# Swapping side chains on a nanobody against a PD(D/E)XK endonuclease domain-containing protein

Target sequence: MAPNKSKAKGNRFEKEIVDTCELHEIKAVRAWGSNGRALGCHEEVDVLIDDKVKVQAKVRKKIPQWLKPSEHVDIQIVKEDRGKLYCIIELNDWIVDYKKKESK

Starting nanobody: EVQLVESGGGLVQAGESLRLSCAASGSISSDNSMGWYRQPPGKQREGVAAILSGGNTKYAESVKGRFAISKANAKNTVYLQMNSLRPEDTAVYYCKVRDDDDIYWGQGTQVTVSS

Computed backbone of the complex, before any changes:
């Protein structure tokens, strides 16, 4: 039985996250069935990085260009008018910085 | 059950090129990922390049612009074109294939770059 396109797309994205982490020598594990309870986490968790970083993974055909950090910035910070501040950074950059902090 | 056979390693001089190949035997899904890792002498194994599930390629910073990973899906074969080789590229190179939760490693092929 073939999964629907949205579920298959999400599964591929989770594998991409794991592969990216492993390329940088960091352990990452996907929640079976996209259910974080299989990892001992809340059901929203899709990937557990380094046995402690809980990740929810979302993929869309497009996201707004203004959400993405340009080549001229390290971090894109965004908020809704009355909301919290959120950071958007490229995954590879986060992994490199994470790995440096965890080794020292 | 999947078995990986690497080839293409050898001894070359700095600035030269090598092309590694890794053929996966057995049945693997089309939604696999394939990549290359290397272990320099006296160091831990490190990632070099990967073609991820979905087709995106990733490279270690030290090899960007010099190495190119590619894949022949019909042959379940991944290649690593290594250009402008440097002595620090000397290592045993390992092929890795992920098929869902199953991870397979090759036995390794030696690449030695002399100055």
């Amino acid at each position: 039985m073939a999964p629907n396109k949205s579920k298959a797309k999400g599964n591929r994205f989770e594998k991409e996250i794991v592969d990216t982490c492993e390329l940088h020598e960091i352990k990452a594990v996907r929640a079976w069935g996209s259910n974080g309870r299989a990892l001992g986490c809340h059901e929203e968790v899709d990937v557990l990085i380094d046995d402690k970083v809980k990740v929810q993974a979302k993929v869309r055909k497009k996201i707004p260009q203004w959400l993405k950090p340009s080549e001229h910035v390290d971090i894109q910070i965004v908020k809704e008018d009355r909301g919290k501040l959120y950071c958007i950074i490229e995954l590879n950059d986060w992994i490199v910085d994470y790995k440096k902090k965890e080794s020292k | 059950e999947v078995q990986l056979v690497e080839s293409g390693g050898g001894l070359v001089q700095a600035g030269e090129s090598l092309r590694l190949s890794c053929a996966a035997s057995g049945s693997i899904s089309s939604d696999n990922s394939m990549g290359w890792y290397r272990q320099p002498p006296g160091k831990q194994r490190e990632g070099v390049a990967a073609i991820l599930s979905g087709g995106n390629t990733k490279y270690a910073e030290s090899v960007k612009g010099r190495f190119a990973i590619s894949k022949a899906n019909a042959k379940n074969t991944v290649y690593l074109q290594m250009n402008s080789l440097r002595p620090e590229d000397t290592a045993v190179y390992y092929c890795k294939v992920r098929d869902d939760d199953d991870i397979y490693w090759g036995q390794g092929t030696q690449v030695t770059v002399s100055s």

The target site is mostly helical, mixing basic residues (K9, R12, K15), acidic ones (E16, D19, E22) and hydrophobic ones (F13, L23, V96). Numbering is sequential along each chain, not by an antibody scheme.

All structures and outcomes here are computed, and none is measured. Each candidate is compared with its parent, the best design so far.

## Candidate 1: G54D

Problem: The starting binder has no reliable pose, so G54 in CDR2 has no defined partner. Would G54D be a step backward?

Solution: Yes, predicted binding worsens. The pose stays unresolved, so contacts cannot explain why.

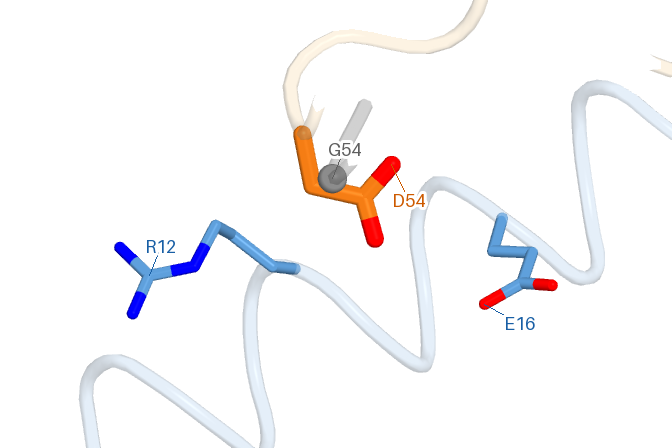
G54D near target R12 and E16, with the old side chain gray, the new one orange and target residues blue. Throughout, dashed lines are the polar contacts of just the one model drawn; the discussion ignores those that don't recur across predictions.

## Candidate 2: K96R

Problem: K96 in CDR3 also lacks a defined partner. Claim: K96R makes a better binder. Agree or disagree?

Solution: Agree, it is predicted to bind better. A pose emerges, with R96 forming salt bridges to target D19 and E22. Arginine's broad guanidinium group probably spans two carboxylates better than lysine's amine. This becomes the parent.

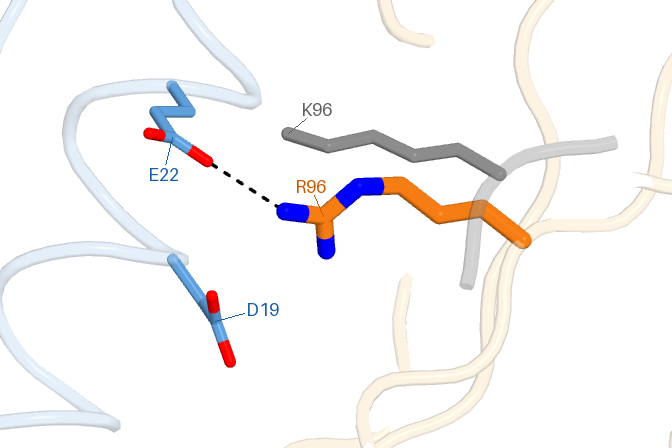
K96R with target D19 and E22.

## Candidate 3: K58I

Problem: K58 in CDR2 rests against target L23. Is K58I tolerated without loss of affinity?

Solution: Yes, and predicted affinity improves greatly. I58 packs against target T20 and L23, while binder S53 and the G54 backbone gain hydrogen bonds to target E16. A branched hydrocarbon likely suits this patch better than a charge. The swap is kept.

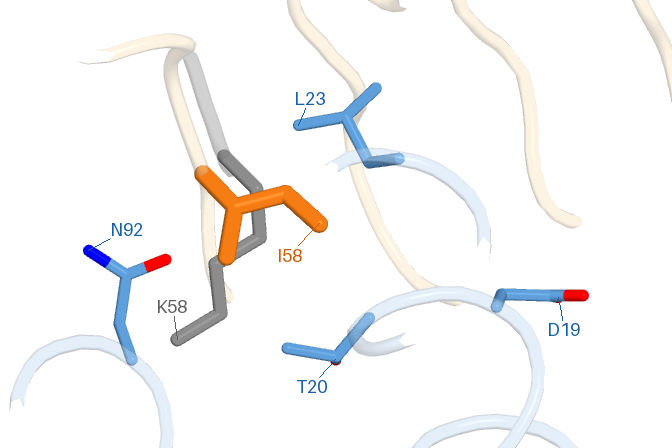
K58I with target D19, T20, L23 and N92.

## Candidate 4: R98L

Problem: R98 in CDR3 lies against target K15 and D19, forming a salt bridge with D19. Would R98L set the binder back?

Solution: Yes, modelled binding worsens sharply, and no reliable pose remains. Leucine cannot pair with an acid, which may be the cause.

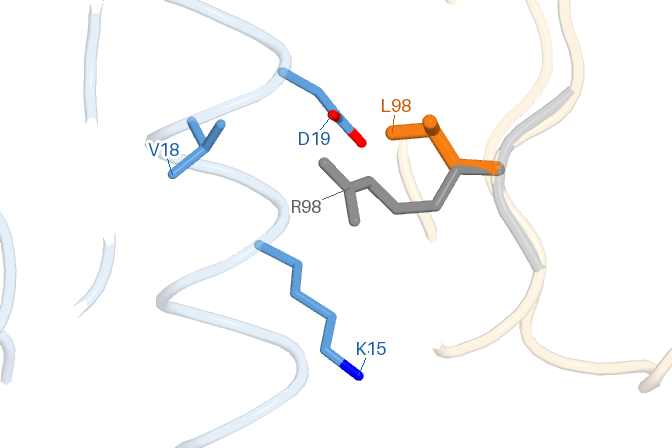
R98L laid onto the parent's pose, with target K15, V18 and D19.

## Candidate 5: R96N

Problem: Binder R96 bridges target D19 and E22. Claim: R96N beats the parent. Agree or disagree?

Solution: Disagree; predicted binding is far worse. N96 makes no lasting contact, and other links to target K15 and E16 disappear. Asparagine seems to lack both the reach and the charge.

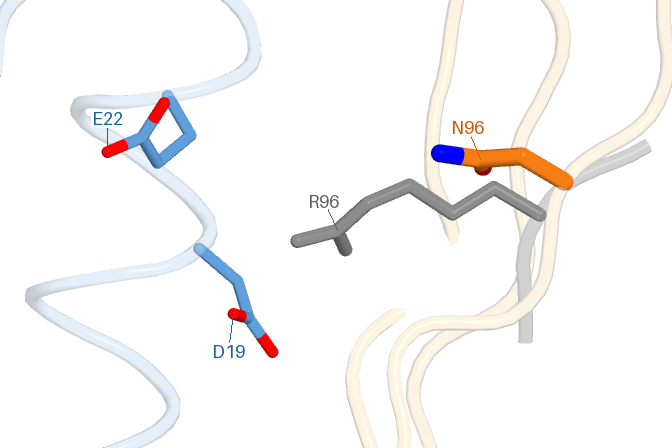
R96N with target D19 and E22.

## Candidate 6: G54A and R98E

Problem: The binder's G54 backbone hydrogen-bonds to target E16, and its R98 pairs with target D19. Are G54A and R98E tolerated together?

Solution: No, much predicted affinity is lost, along with a dependable pose. Glutamate could repel D19, though the two swaps cannot be judged separately.

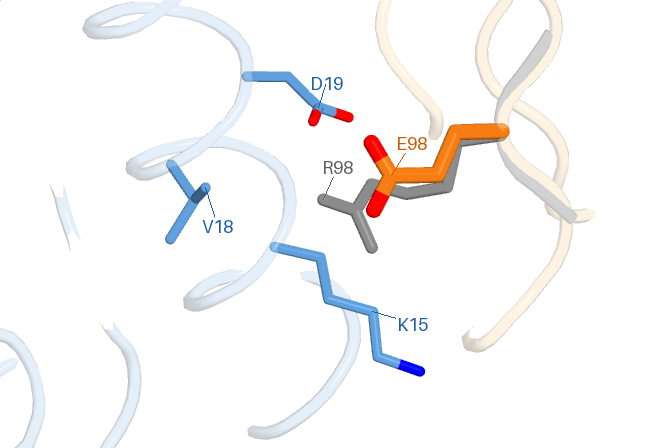
R98E laid onto the parent's pose, with target K15, V18 and D19.

## Candidate 7: G54S and R98Y

Problem: The same binder positions face target E16 and D19. Would G54S with R98Y be a step backward?

Solution: Yes, computed binding is far worse, with no settled pose. Removal of R98's charge is a plausible common thread, although serine may contribute.

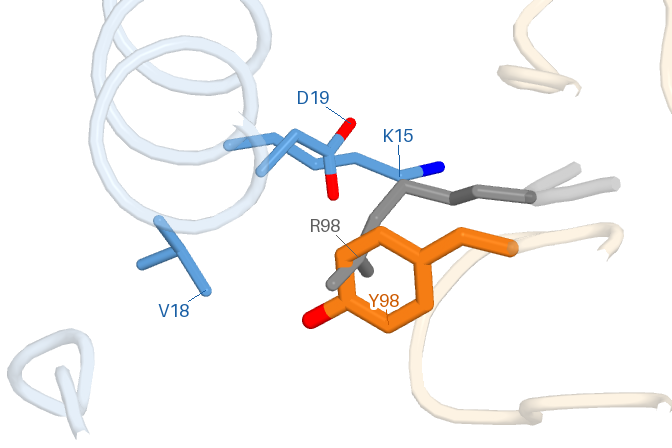
R98Y with target K15, V18 and D19.

## Candidate 8: S33D and D101Q

Problem: S33 in CDR1 hydrogen-bonds to target D19, and D101 in CDR3 forms salt bridges with target K15 and R30. Claim: S33D with D101Q improves the binder. Agree or disagree?

Solution: Disagree; it is predicted to bind far worse, and the pose becomes uncertain. One swap puts an acid beside an acid, and the other removes a partner for two basic residues. Either could be responsible.

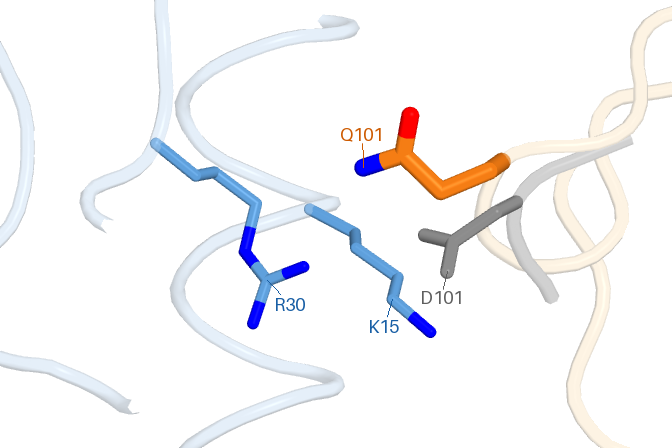
D101Q laid onto the parent's pose, with target K15 and R30.

## Candidate 9: R96Y

Problem: Binder R96 pairs with target D19 and E22. Does affinity survive R96Y?

Solution: No, predicted affinity falls steeply. Y96 only grazes D19, suggesting that bulk cannot replace arginine's charged tip.

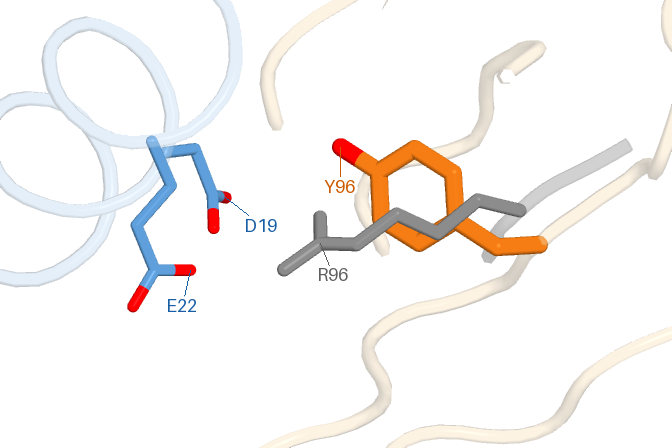
R96Y with target D19 and E22.

## Candidate 10: S33N

Problem: Binder S33 hydrogen-bonds to target D19. Would S33N be a step backward?

Solution: No, the prediction is more like standing still. N33 keeps the bond, so another small, neutral donor apparently serves. The parent retains serine.

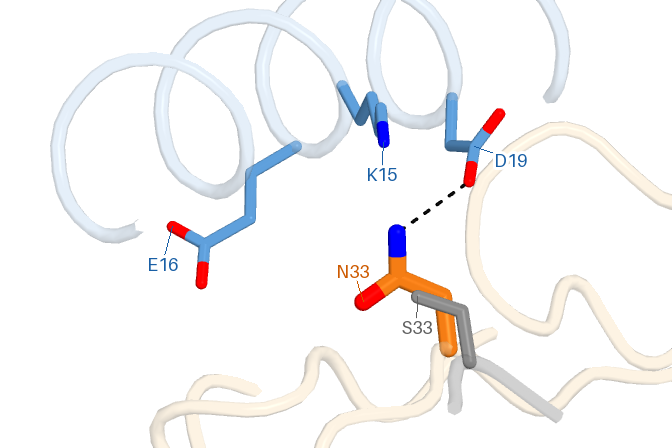
S33N with target K15, E16 and D19.

## Candidate 11: S53P

Problem: S53 in CDR2 hydrogen-bonds to target E16. Claim: the S53P variant is the better binder. Agree or disagree?

Solution: Disagree; modelled binding is worse. P53 packs against target R12 and E16 but cannot donate a hydrogen bond. Binder R98 gains a salt bridge to target E22, while R98 and D101 lose touch with target K15. The lost polar contacts probably outweigh the gains.

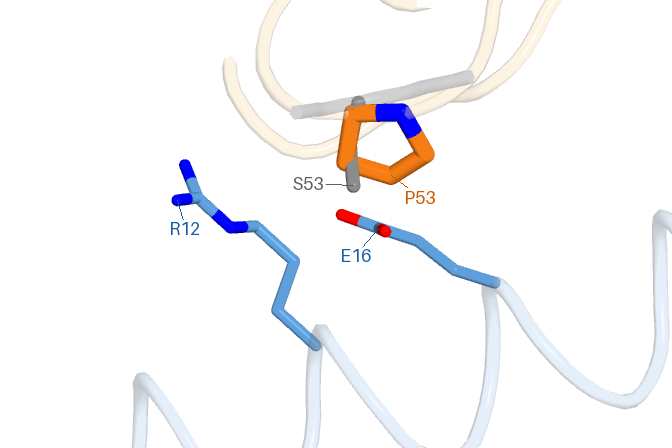
S53P with target R12 and E16.

## Candidate 12: G54W and D100S

Problem: The binder's G54 backbone bonds to target E16, and D100 in CDR3 forms a salt bridge with target K15. Are G54W and D100S tolerated?

Solution: Yes, and predicted affinity even improves. W54 lies across target K9, R12, F13 and E16, while S100 only brushes K15. Binder D31 moves its salt bridge from target R12 to K15, and the binder's S30 and S53 backbones bond to R12. The broad indole ring plausibly helps by covering F13 and the neighboring hydrocarbon stems, but neither swap is tested alone. Both carry forward.

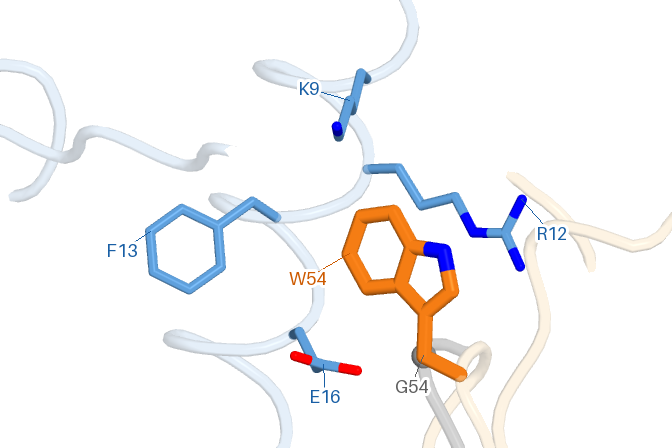
G54W with target K9, R12, F13 and E16.

## Candidate 13: I58Y

Problem: Binder I58 now packs against target T20, L23 and N92. Would I58Y be a step backward?

Solution: Yes, predicted binding worsens. Y58 touches target L23 and H24 and hydrogen-bonds to the L23 backbone, but leaves T20 and N92. Despite some gains elsewhere, contacts with target R12 and V96 are lost. The larger ring may shift the binder's seating.

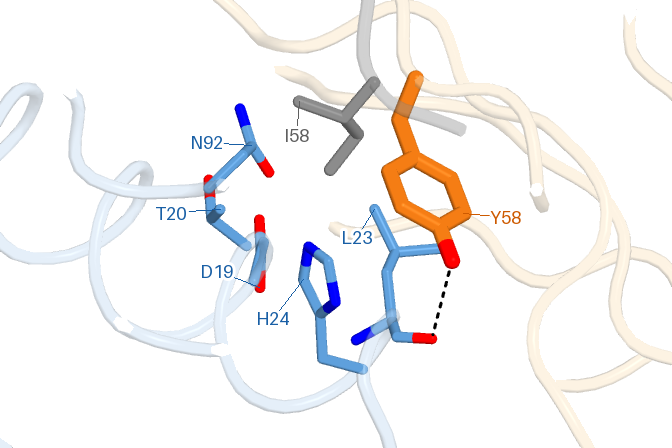
I58Y with target D19, T20, L23, H24 and N92.

## Candidate 14: A50W

Problem: A50 in CDR2 makes only glancing contact with target L23. Claim: A50W betters the parent. Agree or disagree?

Solution: Disagree; computed binding is far worse. W50 packs against and hydrogen-bonds to target D19, but binder S30 loses its bond to target R12, and binder D31 its bridge to K15. Tryptophan probably crowds the interface.

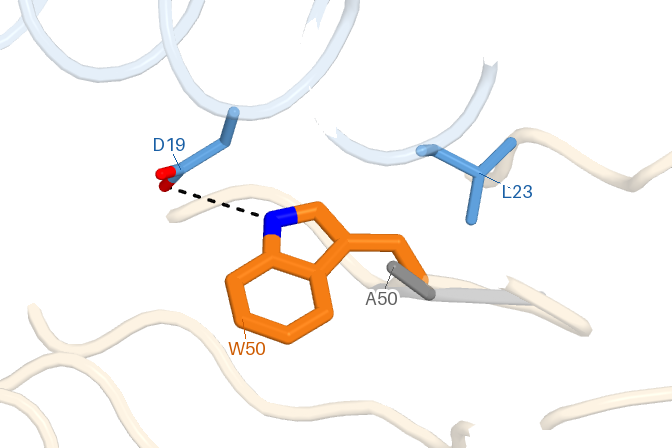
A50W with target D19 and L23.

## Candidate 15: W54N and R98K

Problem: Binder W54 covers target K9, R12, F13 and E16, and binder R98 pairs with target D19 beside K15. Is affinity preserved with W54N and R98K?

Solution: No, predicted affinity drops sharply. K98 bridges target D19 and E22, but N54 offers only a hydrogen bond to E16, and binder S30 and S53 lose their bonds to R12. Losing the ring is a likely cause, though lysine may share the blame.

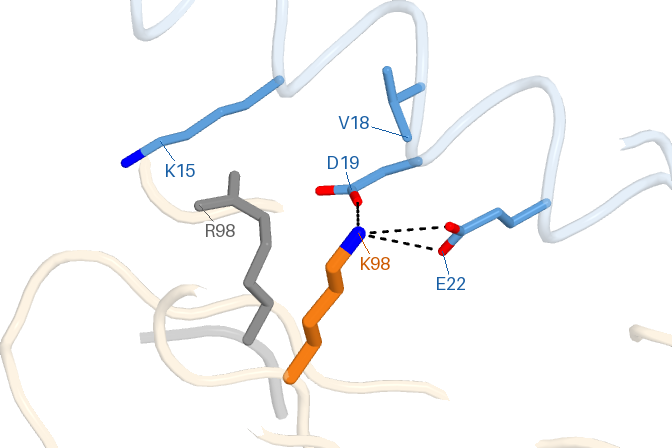
R98K with target K15, V18, D19 and E22.

## Candidate 16: S33R

Problem: Binder S33 still hydrogen-bonds to target D19. Would S33R set the design back?

Solution: Yes, modelled binding is far worse. R33 gains a salt bridge to D19 but presses against the like-charged target K15, and binder S30, D31 and S53 lose contacts with target R12. Repulsion and bulk likely outweigh the new bridge.

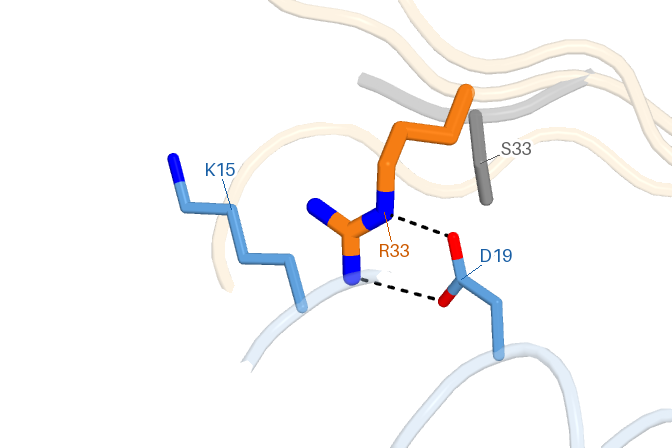
S33R with target K15 and D19, the old binder laid onto the new pose.

## Candidate 17: D31E

Problem: D31 in CDR1 packs against target R12 and forms a salt bridge with K15. Claim: D31E makes a better binder. Agree or disagree?

Solution: Disagree; the prediction is about equal. E31 keeps the packing but loses the bridge. Binder S30 loses its bond to R12, while the binder's S53 backbone gains one to target E16. These changes may roughly cancel, and the parent stays.

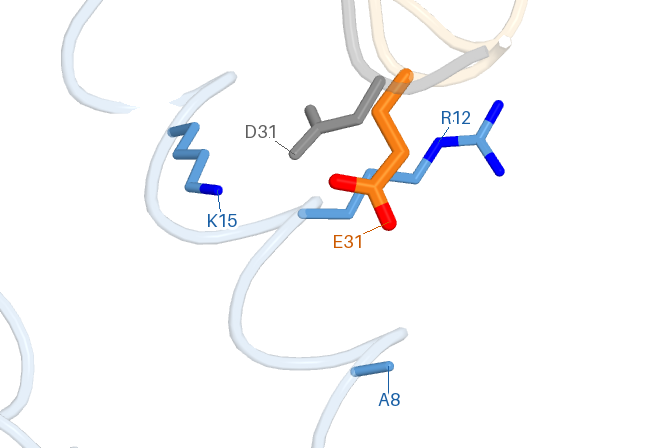
D31E with target A8, R12 and K15.

## What this target wants from a binder

The best design is candidate 12, carrying K96R, K58I, G54W and D100S. It has a confidently modelled interface and is predicted to bind far better than the start.

Final nanobody: EVQLVESGGGLVQAGESLRLSCAASGSISSDNSMGWYRQPPGKQREGVAAILSWGNTIYAESVKGRFAISKANAKNTVYLQMNSLRPEDTAVYYCRVRDSDDIYWGQGTQVTVSS

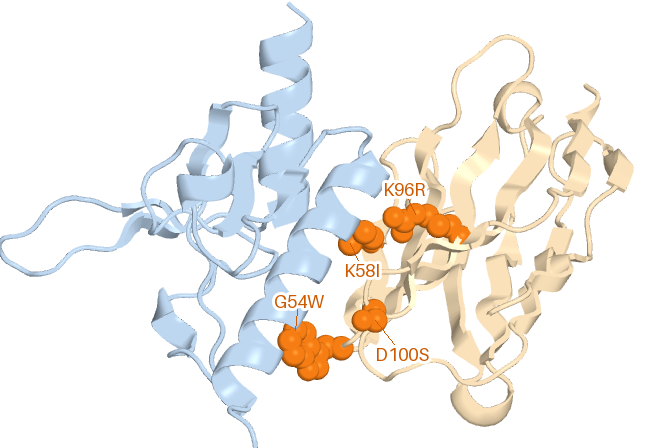
The final complex, with the target pale blue, the binder pale orange and side chains that differ from the start as orange spheres.

The predictions favor arginines at binder positions 96 and 98, facing the target's acidic D19 and E22. They favor compact, hydrophobic isoleucine at 58 against target T20, L23 and N92. Tryptophan at 54, introduced alongside serine at 100, covers the target helix around F13.

Around these anchors, the favored binder has a small, neutral donor at 33 for target D19, serine at 53 for R12, and aspartate at 101 for K15. Either acid serves at 31.

The predictions argue against uncharged replacements at 96 or 98, bulky residues at 33 or 50, proline at 53 and tyrosine at 58. Several of these make new contacts yet fare worse, so weigh each gain against what the rest of the interface loses.